# Nanobody design against an integration host factor-like protein

The target was the integration host factor-like helix-two turn-helix domain-containing protein from Actinomycetota.

Target sequence: MEVPPLTPEQRLAALDKAAETRRRRAELLQQLKSGQLHLSEVLAQRDDPVIARTRASVLLRALPGIGEAKAARAMADIGIAPSRRVRGLGVHQTAALIALFG

Starting nanobody, numbered sequentially along the chain: EVQLQESGGGLVQAGGSLRLSCAASGSTSSIDSAGWYRQAPGKQREVVAVILPKTRKAYVDSVKGRFTISRDNAKNTVYLQMNSLKPEDTAVYYCNVTFPDGGDYGEWGKGTLVTVSS

Backbone model:
Amino acid sequence: MEVPPLTPEQRLAALDKAAETRRRRAELLQQLKSGQLHLSEVLAQRDDPVIARTRASVLLRALPGIGEAKAARAMADIGIAPSRRVRGLGVHQTAALIALFG
Amino acid sequence: EVQLQESGGGLVQAGGSLRLSCAASGSTSSIDSAGWYRQAPGKQREVVAVILPKTRKAYVDSVKGRFTISRDNAKNTVYLQMNSLKPEDTAVYYCNVTFPDGGDYGEWGKGTLVTVSS
Repeated sequence: MEVPPLTPEQRLAALDKAAETRRRRAELLQQLKSGQLHLSEVLAQRDDPVIARTRASVLLRALPGIGEAKAARAMADIGIAPSRRVRGLGVHQTAALIALFG
Repeated sequence: EVQLQESGGGLVQAGGSLRLSCAASGSTSSIDSAGWYRQAPGKQREVVAVILPKTRKAYVDSVKGRFTISRDNAKNTVYLQMNSLKPEDTAVYYCNVTFPDGGDYGEWGKGTLVTVSS
């Protein structure tokens, strides 16, 4: 079964939504970097599609003082695959990240 | 229907030790992962320790080196060994467990009170 092609109007709406999603995620990551938001507060809002679709590693690397190496090691220690998105985290994997990073 | 029973709390002097137990009944599956959480008066419930598959563990910094989470799959029981207790560890402690079929099995028990006197 083939999906019909998008109309020009549907393509413009999809591009606008994608841009809004990128803006909202950038704002979220900036708030994490500044300490304005804690990881626990972000993970509590996992029903938000922007948060749900974000990779766990991206959230961790946004935290103050947490680079790629520290994020990757923590995820490996917990058993979280490198590409895992927030919506794919188990309840206790989520709790483990909160215990480690706050 | 899974039911959780926390036990092992009590009054202890600073520097003392307690061992908390969390027994899960009503399940035919072994525990997949578990966590201990605590709630001090007027505060939000916070994670203390978690145990994950392949015996992976994580602890909040304030308890690292003092607390040990473990489990006994034959008894469907999770433990929290608490050593070198401090007054700031005073809280109601709750356990939560997950089973391998991945559903919403995160029911909270009634908790067990730990009071650490100075």

All structures were computer models, and every effect on binding was predicted from them rather than measured.

## Step 1: D32Y, L52M, R56F

With D32Y in CDR1 and L52M and R56F in CDR2, the nanobody scored above the starting design and became the baseline. R56 had lain against target D77, I78 and G79, hydrogen bonding to the D77 backbone. F56 gave up that bond but stayed against D77 and I78, where an aromatic ring may suit the nonpolar isoleucine.

M52 kept leucine's contacts with target I78, H92 and Q93, while position 32 had no stable contact before or after. In CDR3, D104 gained contact with target G90 and a backbone hydrogen bond to V91, although binder V47 and V50 lost target A99 and A95, respectively. No single change could be credited.

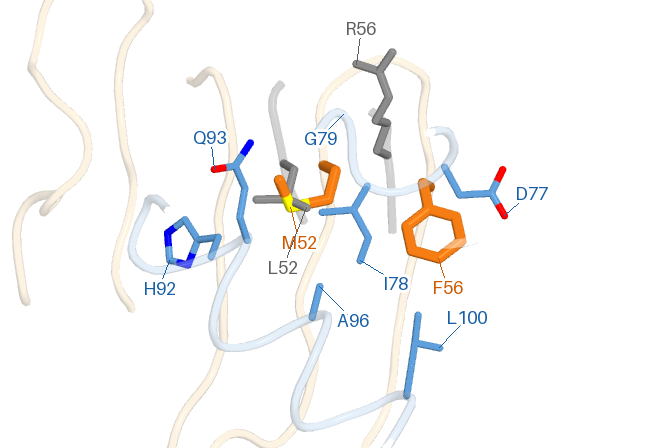
R56F and L52M near target D77, I78, H92 and Q93, with old side chains in gray, new ones in orange and target residues in blue. In every panel, a dashed line is a polar contact in that particular model; only those that persist from model to model count as bonds in the text.

## Step 2: G102R, G103P

The predicted effect of G102R and G103P in CDR3 was positive, and both were carried forward. Neither position engaged the target consistently before or after, so contacts did not explain the gain. Replacing two flexible glycines, one with proline, may have steadied the loop beside binder D104.

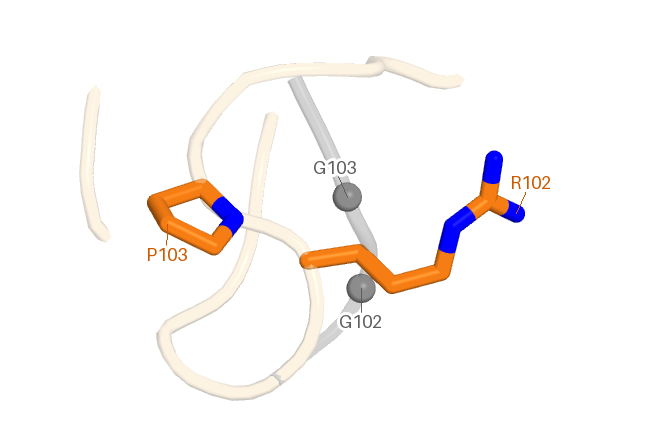
G102R and G103P, with no target residue near enough to show.

## Step 3: T28I, T98V, G106D

T28I in CDR1, combined with T98V and G106D in CDR3, scored far below the baseline. V98 rested against target H92, which threonine had only grazed, and position 28 stayed off the interface. D106 lost glycine's faint contact with target V91, and nearby binder D104 lost its hold on target G90 and V91. A disturbed CDR3 was one plausible cause.

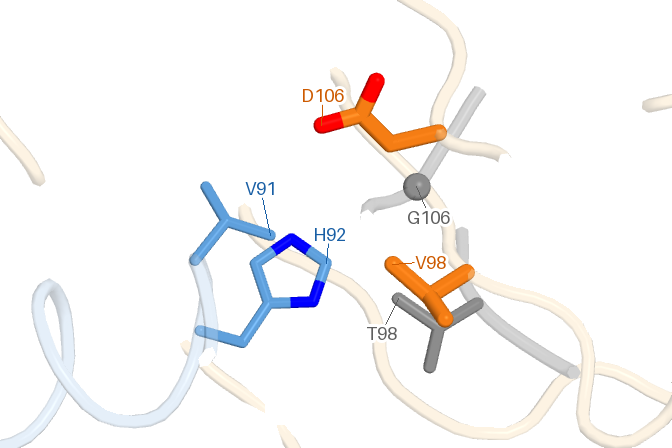
T98V and G106D beside target V91 and H92.

## Step 4: T28I, G106D

T28I and G106D without the change at 98 were also predicted to bind much more weakly than the baseline. Binder position 106 again lost target V91, and D104 lost both its packing and its backbone bond. T98V was therefore not needed for the damage. Glycine allows backbone shapes that other residues adopt less easily, which made G106D the likelier cause, though T28I was not excluded.

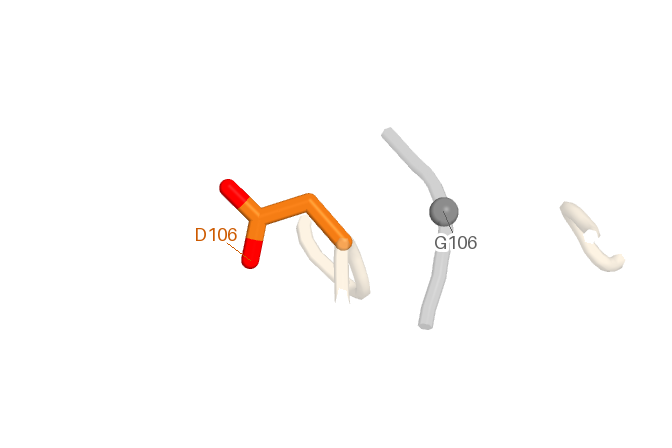
G106D, with no target residue within drawing range.

## Step 5: K54S, T98V, G106D

Combining K54S in CDR2 with T98V and G106D had a negative predicted effect, and the baseline stayed. S54 brushed target D77, V98 settled against H92, and binder V50 regained A95. However, D106 lost the light touch on target V91, binder Y37 and N96 lost their packing against H92, and D104 left G90. The backbone bond from D104 to target V91 survived, perhaps explaining why the drop was smaller than in the previous two steps.

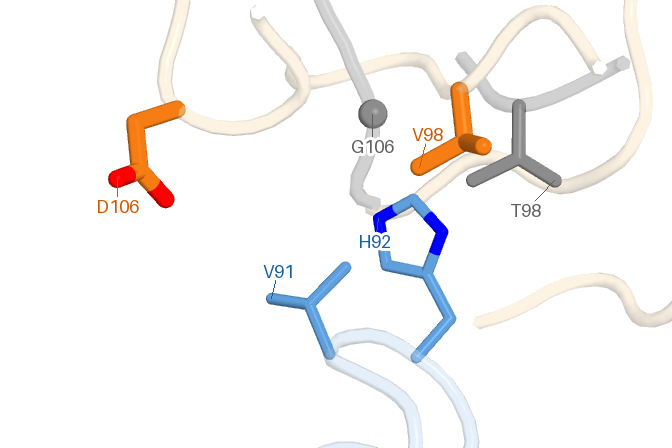
T98V and G106D shown with target V91 and H92.

## Step 6: A58Y, N96T, T98I

A58Y in CDR2, with N96T and T98I in CDR3, scored far below the baseline. The nanobody also adopted a different pose. A58 had fitted against target A96 and L100, and N96 had hydrogen bonded to H92. Now Y58 met target V91, H92 and A95, T96 bonded to the A99 backbone, and I98 lay against the target's terminal L100, F101 and G102.

Tyrosine may have been too large for alanine's space, and threonine too short to bond as asparagine had. The new contacts did not make up for the original arrangement.

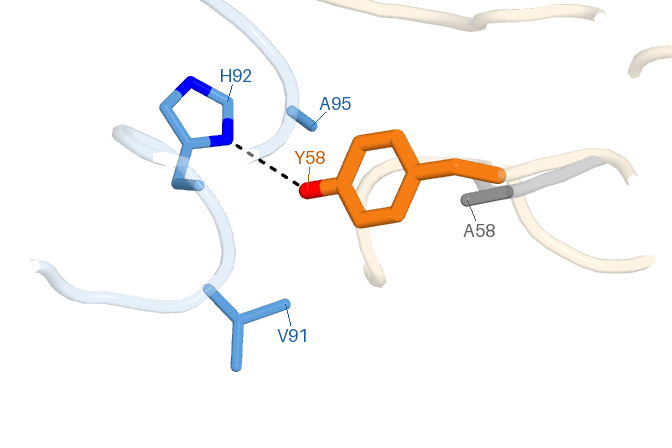
A58Y near target V91, H92 and A95, with the old binder superimposed on the new pose.

## Step 7: S33N, G35E, F56Q, Y59G

For S33N and G35E in CDR1 with F56Q and Y59G in CDR2, the predicted effect was strongly negative. The variant could not be placed reliably, so only the old contacts offered clues. S33 had sat against target H92 and G35 had just reached it, suggesting little room for larger residues. F56 had covered target D77, I78 and L100, a partly nonpolar patch that glutamine would probably suit less well. Y59 had only skimmed target A99.

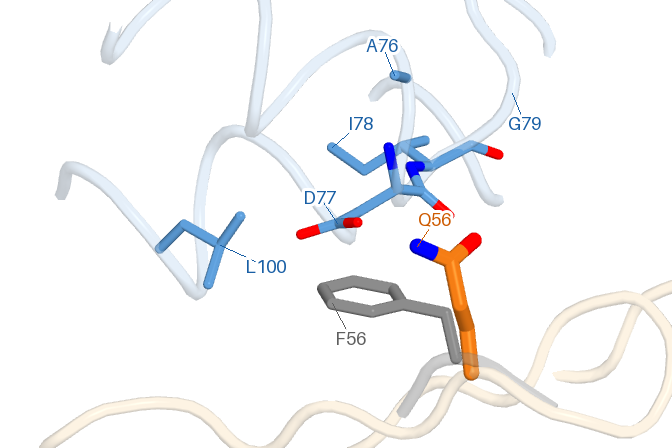
F56Q laid onto the earlier pose, near target D77, I78 and L100.

## Step 8: S33L, M52Y, F56Q

The variant carrying S33L, M52Y and F56Q was predicted to bind far more weakly. Again, no dependable pose emerged. In the baseline, S33 and M52 both met target H92, and M52 also met Q93. Enlarging both could have crowded the histidine, while F56Q removed the ring from target I78 and L100. Their contributions could not be separated.

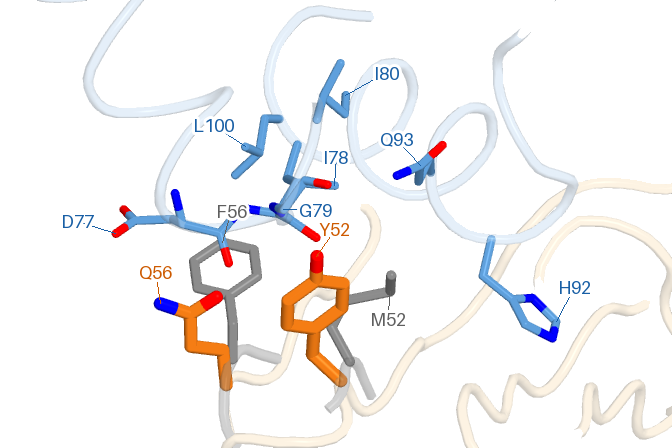
M52Y and F56Q laid onto the earlier pose, with target D77, I78, H92, Q93 and L100.

## Step 9: F56R, Y59D

Restoring arginine through F56R while adding Y59D put the score far below the baseline. R56 held none of phenylalanine's contacts with target D77, I78 and L100. D59 lost the marginal contact with A99, and binder A58 came away from target A96. Arginine had made contacts here in the starting design, so the acidic substitution at 59, or the combination, may have unsettled this stretch of CDR2.

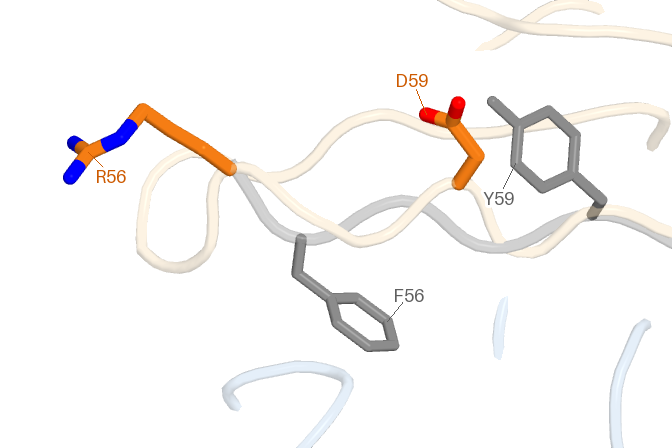
F56R and Y59D with the old binder laid onto the new pose and no target residue close enough to draw.

## Step 10: T98V, G106D

As a pair, T98V and G106D had a strongly negative predicted effect. V98 met target H92, and binder V50 and V60 picked up A95 and A99, respectively. Yet D106 made no lasting contact, and D104 again let go of target G90 and V91. Every variant containing G106D had now scored below the baseline, with or without T28I or T98V. This pointed to aspartate being poorly tolerated at 106, although it was never tested alone.

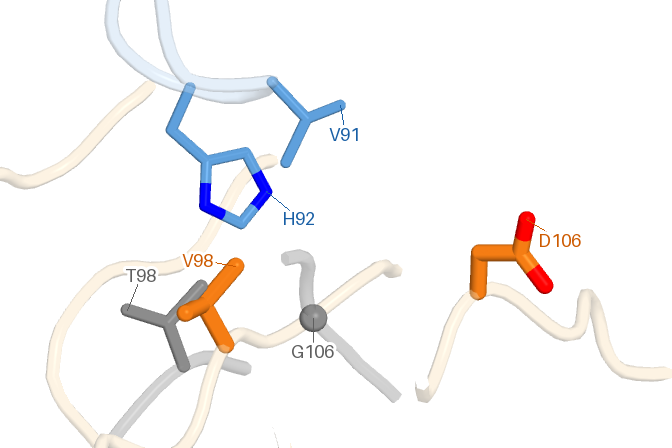
The T98V and G106D pair with target V91 and H92.

## Step 11: G35R, F56Y, Y59N, N96T

G35R, F56Y, Y59N and N96T together scored far below the baseline. The modelled placement was too uncertain to assign contacts. R35 put a long, charged side chain where glycine had bordered target H92, and T96 replaced a hydrogen-bonding partner of that histidine. Either could have disrupted the site, as could adding a hydroxyl at 56 near target I78 or removing the ring at 59 near A99.

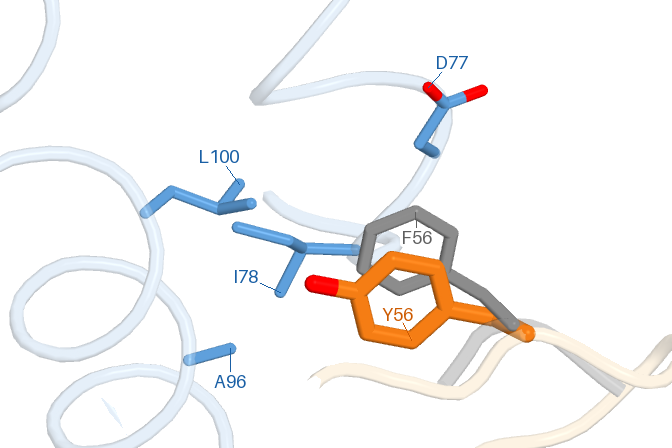
F56Y laid onto the earlier pose, beside target D77, I78, A96 and L100.

## Step 12: F56M, Y59W, D104M

Much weaker binding was predicted for F56M, Y59W and D104M. The contacts explained little of this. M56 still reached target D77, I78 and L100, and W59 still grazed A99. M104 retained target G90 and the backbone bond to V91, and added Q93. The only loss was between binder A58 and target A96. Flexible methionine may have fitted less well than a flat ring, or bulky tryptophan may have shifted its neighbor A58.

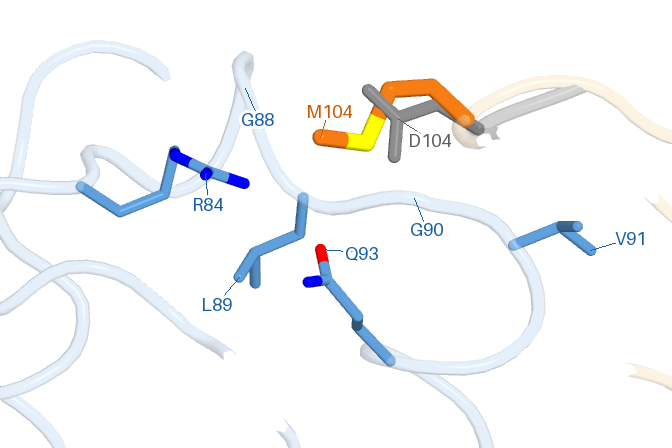
D104M among target residues including G90, V91 and Q93.

## Step 13: Y32D, K57T, T98V

The reversion Y32D, together with K57T in CDR2 and T98V, scored below the baseline. Positions 32 and 57 had no persistent target contact in either form. V98 made its usual contact with target H92, but binder D104 lost G90 and the bond to V91. Y32D and K57T both made the binder more negative, so an indirect effect through charge or loop shape was possible.

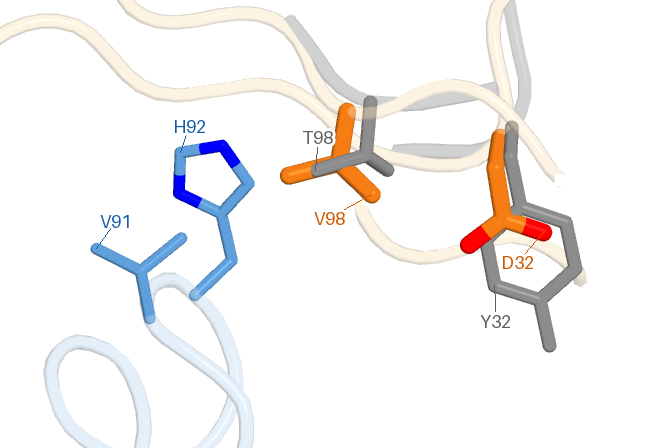
T98V and Y32D with target V91 and H92.

## Step 14: V50I, M52K

The predicted effect of V50I and M52K, both in CDR2, was strongly negative. The larger I50 reached target H92 and A95 as well as A96. K52 lay against target I78 without methionine's contacts to H92 and Q93, while binder S33 lost H92 and A58 lost A96. Lysine's charge may have been unwelcome in this close-packed area, or isoleucine may have pushed its neighbors off the target helix.

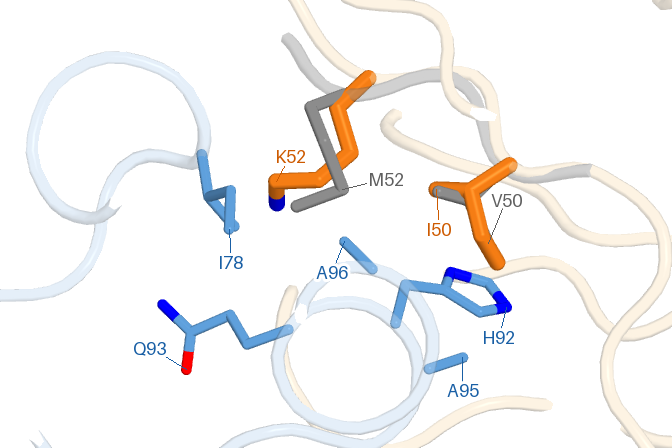
V50I and M52K facing target I78, H92, Q93, A95 and A96.

## Step 15: K54S, T55G, T98V, P100E

With K54S and T55G in CDR2 and T98V and P100E in CDR3, the nanobody was predicted to bind more tightly and became the baseline. S54 lightly touched target D77, and V98, a nonpolar counterpart of threonine, made fuller contact with H92. Binder V50 gained target A95, while Y37 and N96 lost packing against H92 and D104 lost G90.

The same shifts had accompanied a lower score in step 5, so they did not explain the gain. This variant differed from that one by keeping G106 and adding G55 and E100. Neither new residue contacted the target steadily, so any benefit from them was presumably indirect.

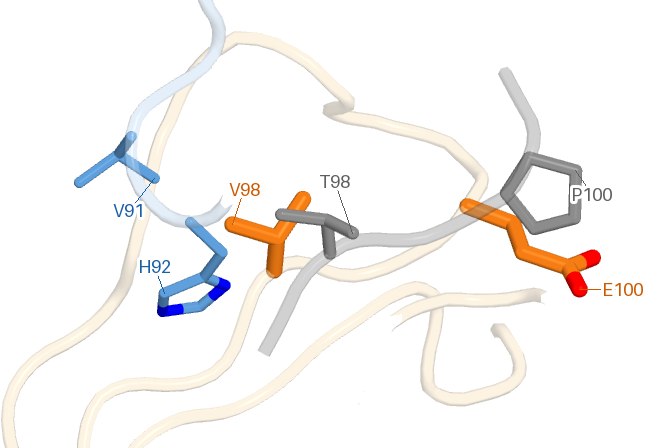
T98V and P100E with target V91 and H92.

## Step 16: S33N, F56R, A58M

S33N, F56R and A58M scored far below the new baseline and were not kept. No trustworthy pose was found. All three replaced interface residues: S33 had hydrogen bonded to target H92, F56 had covered D77, I78 and L100, and A58 had sat against A96 and L100. Extra bulk at the two small positions, or charge in place of the ring, could have spoiled the fit.

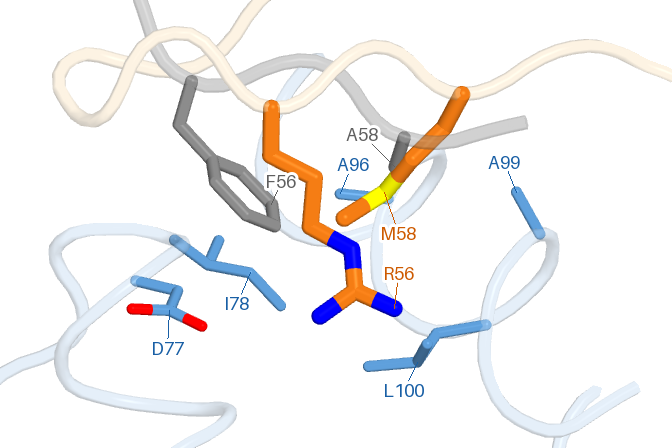
A58M and F56R with target D77, I78, A96, A99 and L100.

## The resulting design

The best design came from step 15. It carried D32Y, L52M, K54S, T55G, R56F, T98V, P100E, G102R and G103P, scored far above the start, and had a confidently modelled interface.

Final sequence: EVQLQESGGGLVQAGGSLRLSCAASGSTSSIYSAGWYRQAPGKQREVVAVIMPSGFKAYVDSVKGRFTISRDNAKNTVYLQMNSLKPEDTAVYYCNVVFEDRPDYGEWGKGTLVTVSS

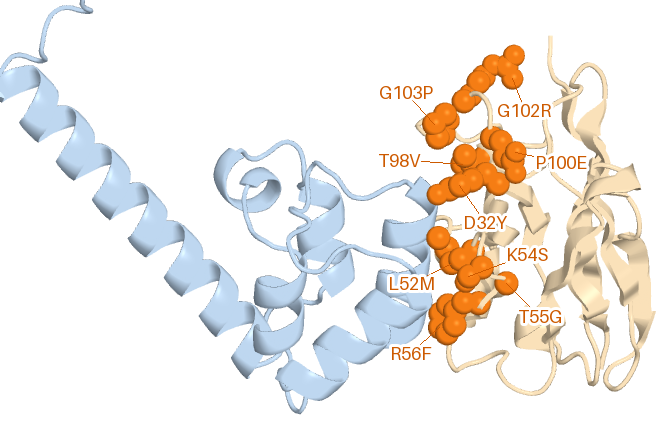
The whole final complex, with the target in pale blue, the binder in pale orange and side chains that differ from the start as orange spheres.

## What the target wants from a binder

The predictions favored a close fit around target H92. Binder S33, N96 and the A34 backbone supplied hydrogen bonds, while V50, M52 and V98 supplied nonpolar packing. Further along the target helix, framework Y37 and V47 covered A95, I98 and A99, and a small alanine at binder position 58 fitted against A96 and L100. Phenylalanine at 56 spanned target D77, I78 and L100.

In CDR3, the predictions favored R102 and P103 together, with glycine retained at 106. Variants that broke the backbone bond from binder D104 to target V91 scored lower, although that bond was not among the final design's firm contacts.

The changes to avoid were larger residues at binder positions 33, 35 and 58, lysine or tyrosine at 52, aspartate at 106, and replacement of F56, Y59 or N96. Each was tried only alongside other changes, so these cautions reflect patterns across predictions rather than isolated effects.